The target is the bacterial EndoU nuclease domain-containing protein from Pseudoleptotrichia goodfellowii.

Target sequence: MKGDKVKVTGGHSTQNGIVVEEKLQEFPGGSYEAKIKIPNPNNPNEYLSKSNNGGKSTMFPDHWTENRIKVEIDSILKNPNNKVGDNVWVGRSSTGVVIRVIYREGKVITAYPIDPKQIVK

Starting minibinder: SREFDEMLSDIVDIMMKDPGLTREQLLNFFRQLERERGIPRRDRRRELDMFADILDDMMESVKELVREKLQ

Predicted complex (target, then binder):
Amino acid sequence: MKGDKVKVTGGHSTQNGIVVEEKLQEFPGGSYEAKIKIPNPNNPNEYLSKSNNGGKSTMFPDHWTENRIKVEIDSILKNPNNKVGDNVWVGRSSTGVVIRVIYREGKVITAYPIDPKQIVK
Amino acid sequence: SREFDEMLSDIVDIMMKDPGLTREQLLNFFRQLERERGIPRRDRRRELDMFADILDDMMESVKELVREKLQ
Repeated sequence: MKGDKVKVTGGHSTQNGIVVEEKLQEFPGGSYEAKIKIPNPNNPNEYLSKSNNGGKSTMFPDHWTENRIKVEIDSILKNPNNKVGDNVWVGRSSTGVVIRVIYREGKVITAYPIDPKQIVK
Repeated sequence: SREFDEMLSDIVDIMMKDPGLTREQLLNFFRQLERERGIPRRDRRRELDMFADILDDMMESVKELVREKLQ
């Protein structure tokens, strides 16, 4: 199956070649915030420190495969109580990982774990 | 935050209307949304960084979505 790369998890999964320099905070369900390095697309022997967000990213649990992430996103999108905007859902995975999903016209634009404290009541 | 979620939603609408916008132009739109919505100055850099973090993935996905619609 061509084109099955998980674009929505680019900088948010260690299964995409992202290297965790320092785990900063763990969240319920096994997601976490970390300082990361990403492969240099122009020099494969080099890793770059992330320049955005103070070098930090929120990470899906390391054992979550691309398929697991897709299944959890689909579950979140099926529950209308998770919709928080015209193009945005926020919900909990089956194991408590909180995920923000940006979705438009049948396509997941991106999705990533967030700190549960960011949920607006 | 609710404001952050709404700004992300607004950016998707903007990108759908003009899929040729550059990364820098979209970052500037996000800064403008922060000003219009009165986001406290102390929060603006953090939120812009959060947006920048996901922006390349958003741009790729929206371009693909628009291309599919034009078929």

All structures here, and every gain, loss or neutral effect, are computed rather than measured.

## Mutant 1

With D5Q/D49L/D57A, the modelled complex seems more loosely bound, so the starting design remains the reference, meaning the best so far and the parent of the next mutant. D5, on binder helix 1, rests against target V84 and V88 and forms a salt bridge with target R100. Neutral Q5 keeps only the packing. The lost charge pair is a plausible cause, although the other mutations may contribute.

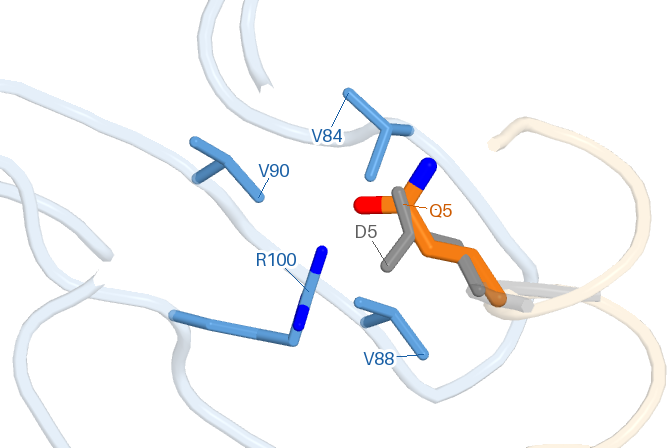
D5Q, with the old side chain in gray, the new one in orange, and target V84, V88 and R100 in blue. Throughout, dashed lines are the polar contacts of just the one model drawn; the discussion ignores those that don't recur across predictions.

## Mutant 2

With R2F/M50D/A52Q in place, the binder is predicted to roughly match the reference, which is retained. All three positions only graze the target before and after, which probably explains why they tolerate such different chemistry.

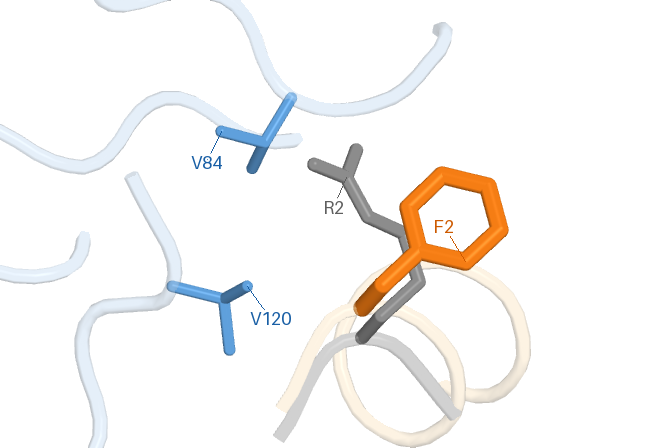
R2F with target V84 and V120.

## Mutant 3

Carrying F4L/R46E/L65A, the design is expected to bind far more weakly than the reference. Originally, binder F4 lies against target R100, and L65 on helix 3 sits among target R104, E105 and K107. Those long side chains offer hydrocarbon surface that smaller partners may cover poorly, but the mutant has no reliable pose to check.

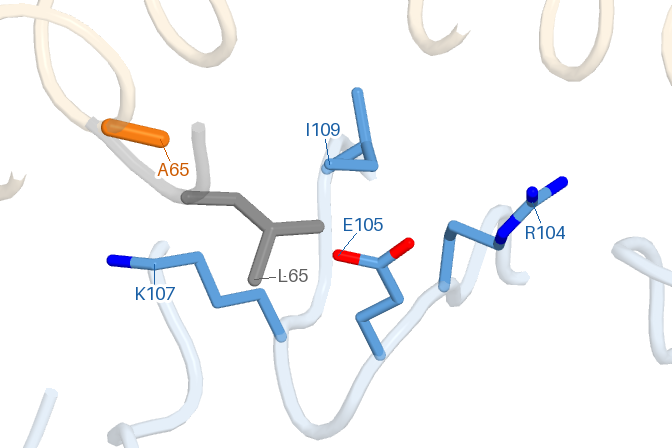
L65A with target R104, E105 and K107.

## Mutant 4

With V12E/M16V/R46L, the computed complex seems far more loosely bound. In the reference, binder V12 and M16 both lean on target R104, and V12 also meets target N87. Glutamate beside arginine sounds attractive, but could spoil that packing. The mutant's placement is too uncertain to say more.

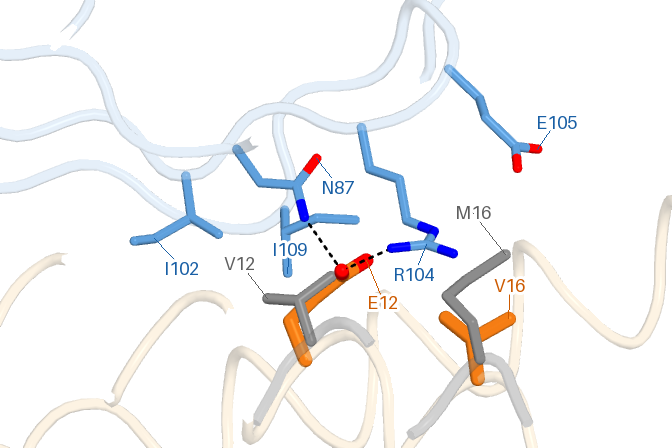
V12E/M16V with target N87 and R104.

## Mutant 5

With L8I/D49L/E64D in place, the binder is predicted to fall well short of the reference. Binder L8 ordinarily touches target I102, while E64 pairs with target K107. Isoleucine branches closer to the backbone and aspartate has less reach, so even these conservative swaps could disturb the fit. No dependable pose emerges.

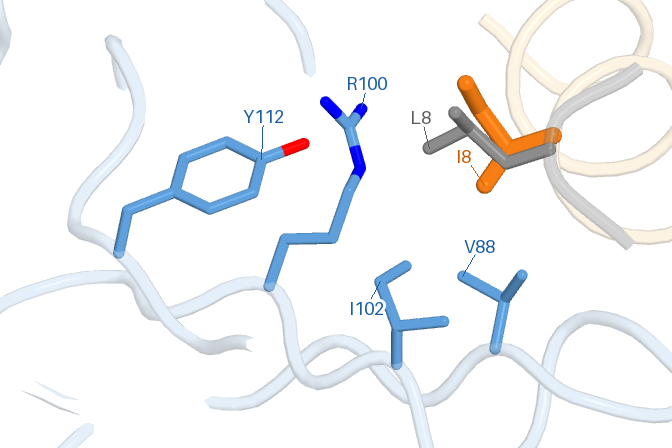
L8I with target V88, R100, I102 and Y112.

## Mutant 6

Carrying R2Y/I54A/L65F, the design is a much weaker binder in the prediction. Binder A54 still meets target Y112, with less surface to offer the ring. F65 keeps target E105 and K107 but loses target R104, and neighbouring E64 loses its salt bridge to target K107. The bulkier ring may fit this patch poorly.

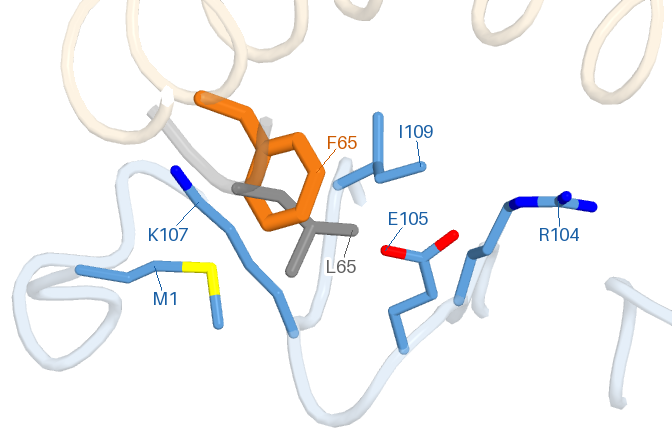
L65F with target R104, E105 and K107.

## Mutant 7

With L8W/S9K/K69M, the modelled complex looks much more loosely bound. In the reference, binder S9 hydrogen-bonds with target N87, including its backbone, and K69 pairs with target E105. Methionine cannot form that salt bridge, and two larger residues may crowd helix 1, though the mutant cannot be placed with confidence.

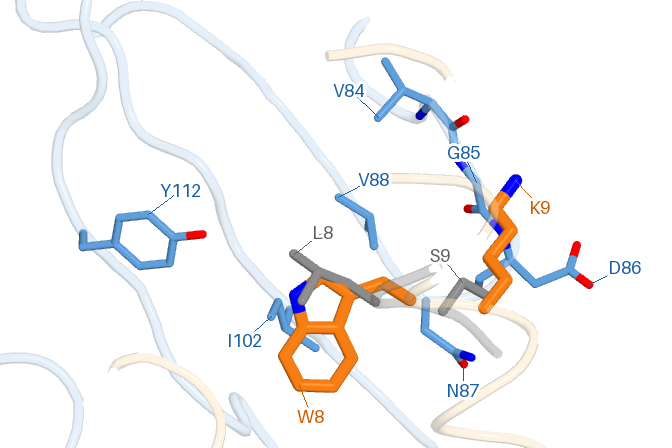
S9K/L8W laid onto the earlier design's pose, with target D86, N87, V88 and I102.

## Mutant 8

With S1V/R46S/S61G in place, the binder is predicted to outbind the reference and replaces it. The contacts don't explain why. Binder S61 packed against target I109 and hydrogen-bonded to its backbone, whereas G61 only brushes it. Position 1 remains marginal, and position 46 has no lasting contact either way. Glycine might ease a tight spot, but no single mutation can take the credit.

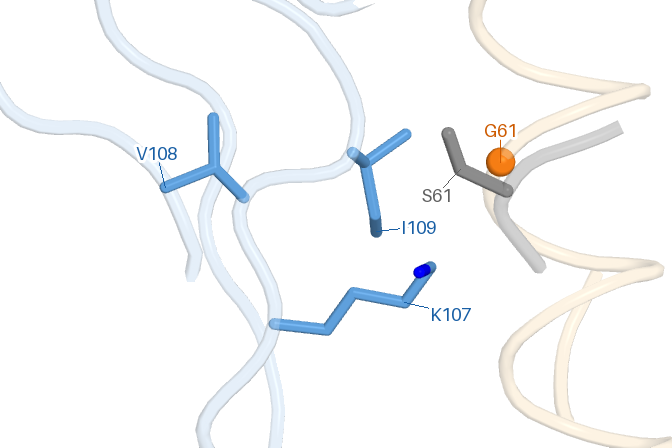
S61G with target K107, V108 and I109.

## Mutant 9

Carrying F4P/D13E/L65M, the design is expected to bind far more weakly than the new reference. Binder E13 preserves the bonds to target N87 and R104, and M65 keeps leucine's partners. P4, however, loses target R100, and proline tends to distort helices. Binder M58 also leaves target I102 and the E64 salt bridge disappears, suggesting a wider disturbance.

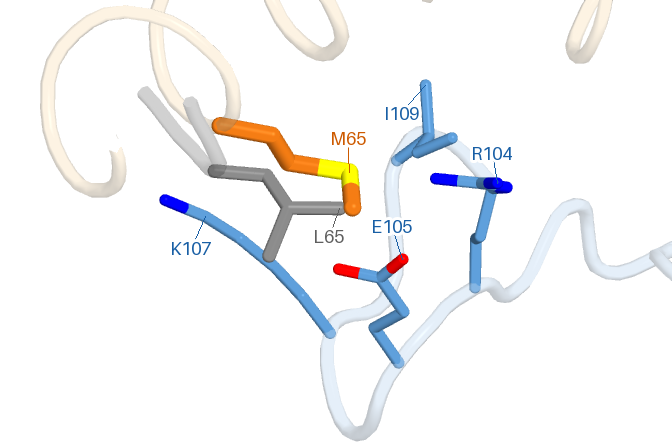
L65M with target R104, E105, K107 and I109.

## Mutant 10

With L8Y/M16K/E60D, the computed complex seems far looser. Binder L8 now sits lightly among target V88, R100, I102 and Y112, where tyrosine may be too large. K16 also puts a positive charge where methionine lay against target R104. Without a trustworthy pose, both explanations are tentative.

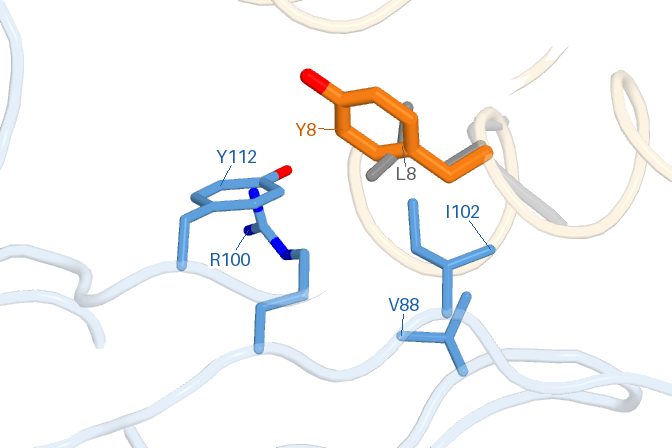
L8Y with target V88, R100, I102 and Y112.

## Mutant 11

With D53N/I54S/G61R in place, the binder is predicted to underperform the reference by a wide margin. The mutations remove the charge that pairs with target K50, shrink the hydrophobic partner of target Y112, and add a long cation near target K107. Any could hurt, and the binding geometry is unresolved.

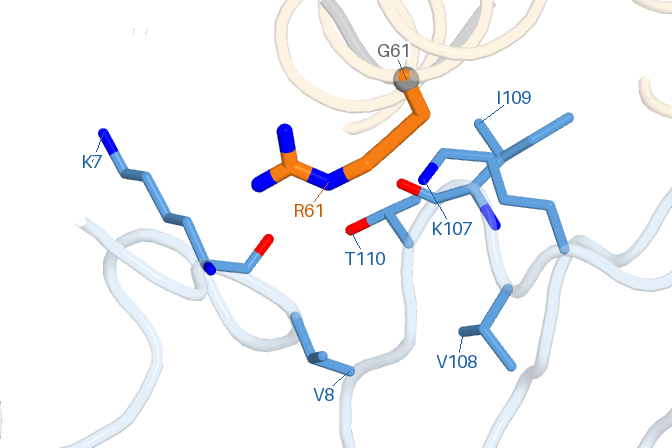
G61R laid onto the earlier design's pose, with target K7, K107, I109 and T110.

## Mutant 12

Carrying M16Q/A52S/R67I, the design is expected to be a much weaker binder. Of the three original residues, only M16 makes a substantial contact, against target R104. Glutamine is similar in length but polar, so hydrophobic packing may matter here. There is no reliable pose, and an effect on the binder's fold is also possible.

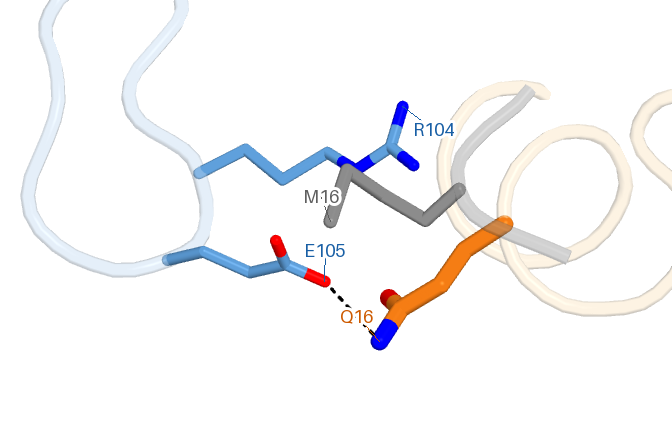
M16Q with target R104 and E105.

## Mutant 13

With L8Y/D53S/E68D, the modelled complex seems far more loosely bound. Binder Y8 does pack against target R100 and I102, but F4 loses its hold on that arginine. S53 trades the salt bridge to target K50 for a backbone hydrogen bond, and the shorter D68 gives up a salt bridge to target K107. These losses probably outweigh the new packing.

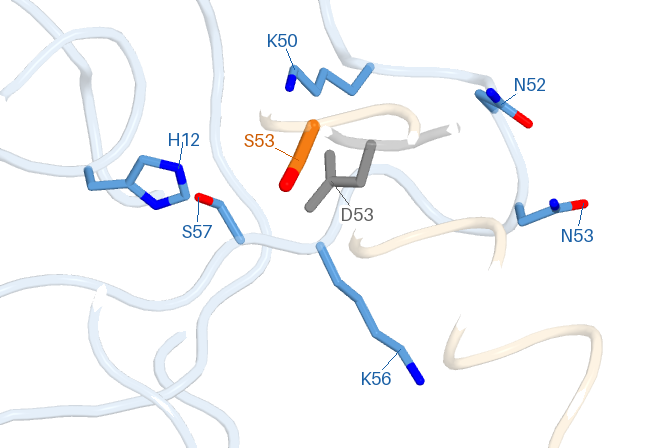
D53S with target K50, N52 and N53.

## Mutant 14

With V1S/E36K/L70A in place, the binder is predicted to outbind the reference, and all three mutations are carried forward. The restored S1 makes a backbone-to-backbone hydrogen bond with target Q118, which V1 only grazed. That may help, but the starting design had serine without this bond. Binder positions 36 and 70 have no steady contact before or after, so any effect from them is presumably indirect.

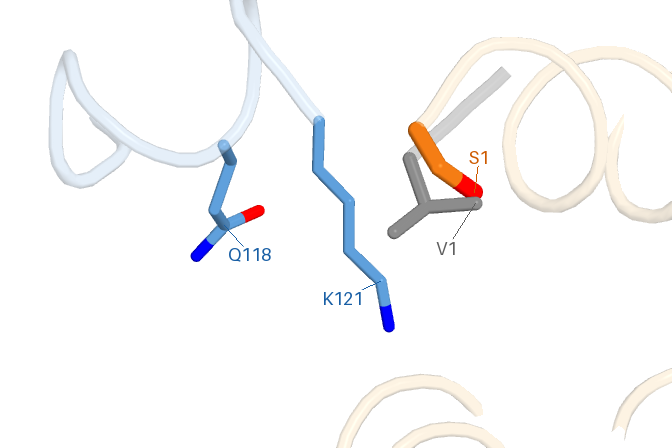
V1S with target Q118 and K121.

## Mutant 15

Carrying D53L/I54T/D57E, the design is expected to bind much more weakly than the updated reference. Binder E57 gains hydrogen bonds to target H12 and T110. Meanwhile, L53 rests on target S57 with no salt bridge to target K50, and T54 offers target Y112 a smaller, more polar partner. The added hydrogen bonds apparently cannot compensate.

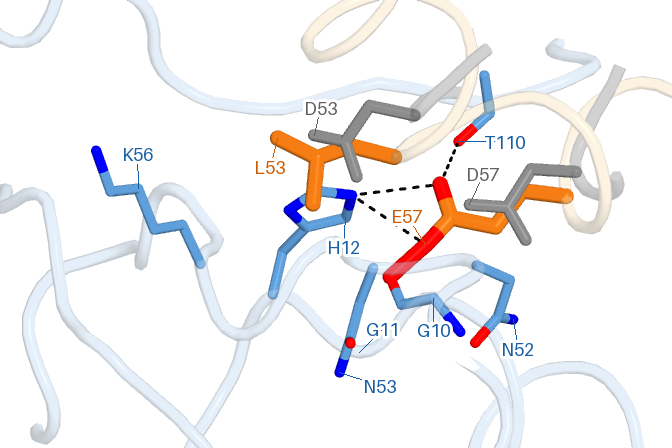
D57E/D53L with target H12, N53 and T110.

## Mutant 16

With R2H/D13S/E68Y, the computed complex seems more loosely bound. Binder S13 reduces the salt bridge with target R104 to a hydrogen bond and lets go of target N87, while Y68 loses target K107. Binder S9 also sheds some of its bonds. Removing two acids that face basic residues is a likely cost.

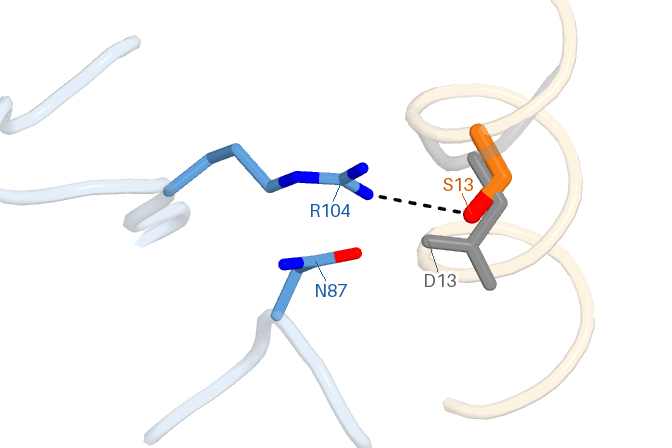
D13S with target N87 and R104.

## Mutant 17

With F4L/D5N/S9H in place, the binder is predicted to trail the reference by a long way. Binder L4 still meets target R100, but N5 offers it a hydrogen bond in place of a salt bridge. H9 keeps a bond to target N87 while losing serine's bonds to the backbone of target D86 and N87. The ring probably cannot nestle as closely into that loop.

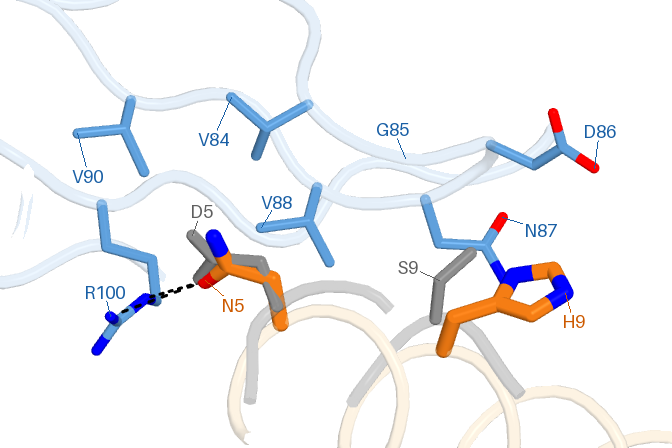
S9H/D5N with target G85, D86, N87 and R100.

## Mutant 18

Carrying S9V/D53E/E64Q, the design is a far weaker binder in the prediction. The pose shifts, and V9, lacking a hydroxyl, hardly engages the target loop. Binder E53 keeps its charge yet loses target K50, suggesting that length matters too. Q64 swaps its salt bridge for hydrogen bonds to target K5 and K107.

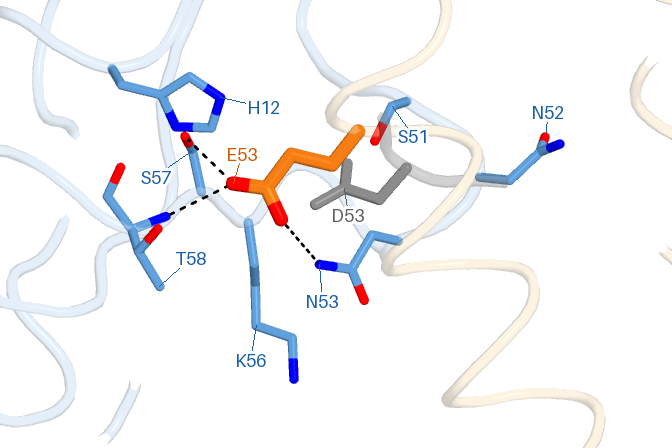
D53E with target N53, K56 and S57.

## Mutant 19

With S9T/R23H/D53H, the modelled complex seems much more loosely bound. Binder T9 has a hydroxyl but loses serine's hydrogen bonds, perhaps because its extra methyl doesn't fit, and V12 and D13 both leave target N87. H53 finds target H12, S57 and the K56 backbone, but forfeits the salt bridge to target K50.

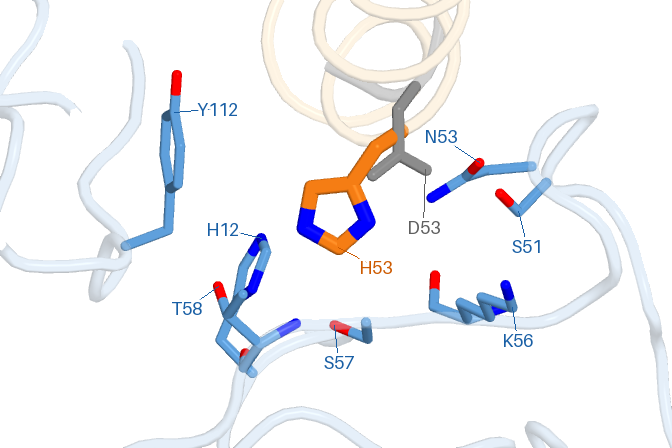
D53H with target H12, K56 and S57.

## What this target wants

The best design is mutant 14, predicted to bind far better than the start: SREFDEMLSDIVDIMMKDPGLTREQLLNFFRQLERKRGIPRRDRRSELDMFADILDDMMEGVKELVREKAQ

Its net mutations are E36K/R46S/S61G/L70A. Only position 61 touches the target, and lightly, so direct contacts leave the gain largely unexplained.

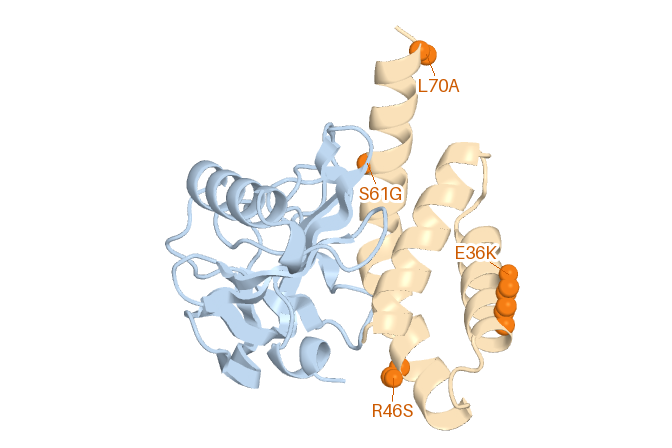
The final complex, with the target in pale blue, the binder in pale orange, and side chains that differ from the start as orange spheres.

Mutations always came in groups, so the preferences of single positions are inferred. On binder helix 1, the predictions favor a small hydrogen-bonding serine at 9 against the target's G85–N87 loop, with D5 and D13 pairing with target R100 and R104. Hydrophobic F4, L8, V12 and M16 pack along those same arginines.

On helix 3, they favor aspartate specifically at 53 for target K50, glutamates at 64 and 68 for target K107, and K69 for target E105. Binder I54, M58 and V62 supply nonpolar surface to target Y112, I102 and I109, respectively, while L65 fits among target R104, E105 and K107. Position 61 seems best kept small.

The predictions argue against enlarging binder positions 8 or 9, making 16 or 54 polar, reshaping L65, or trading established salt bridges for extra hydrogen bonds.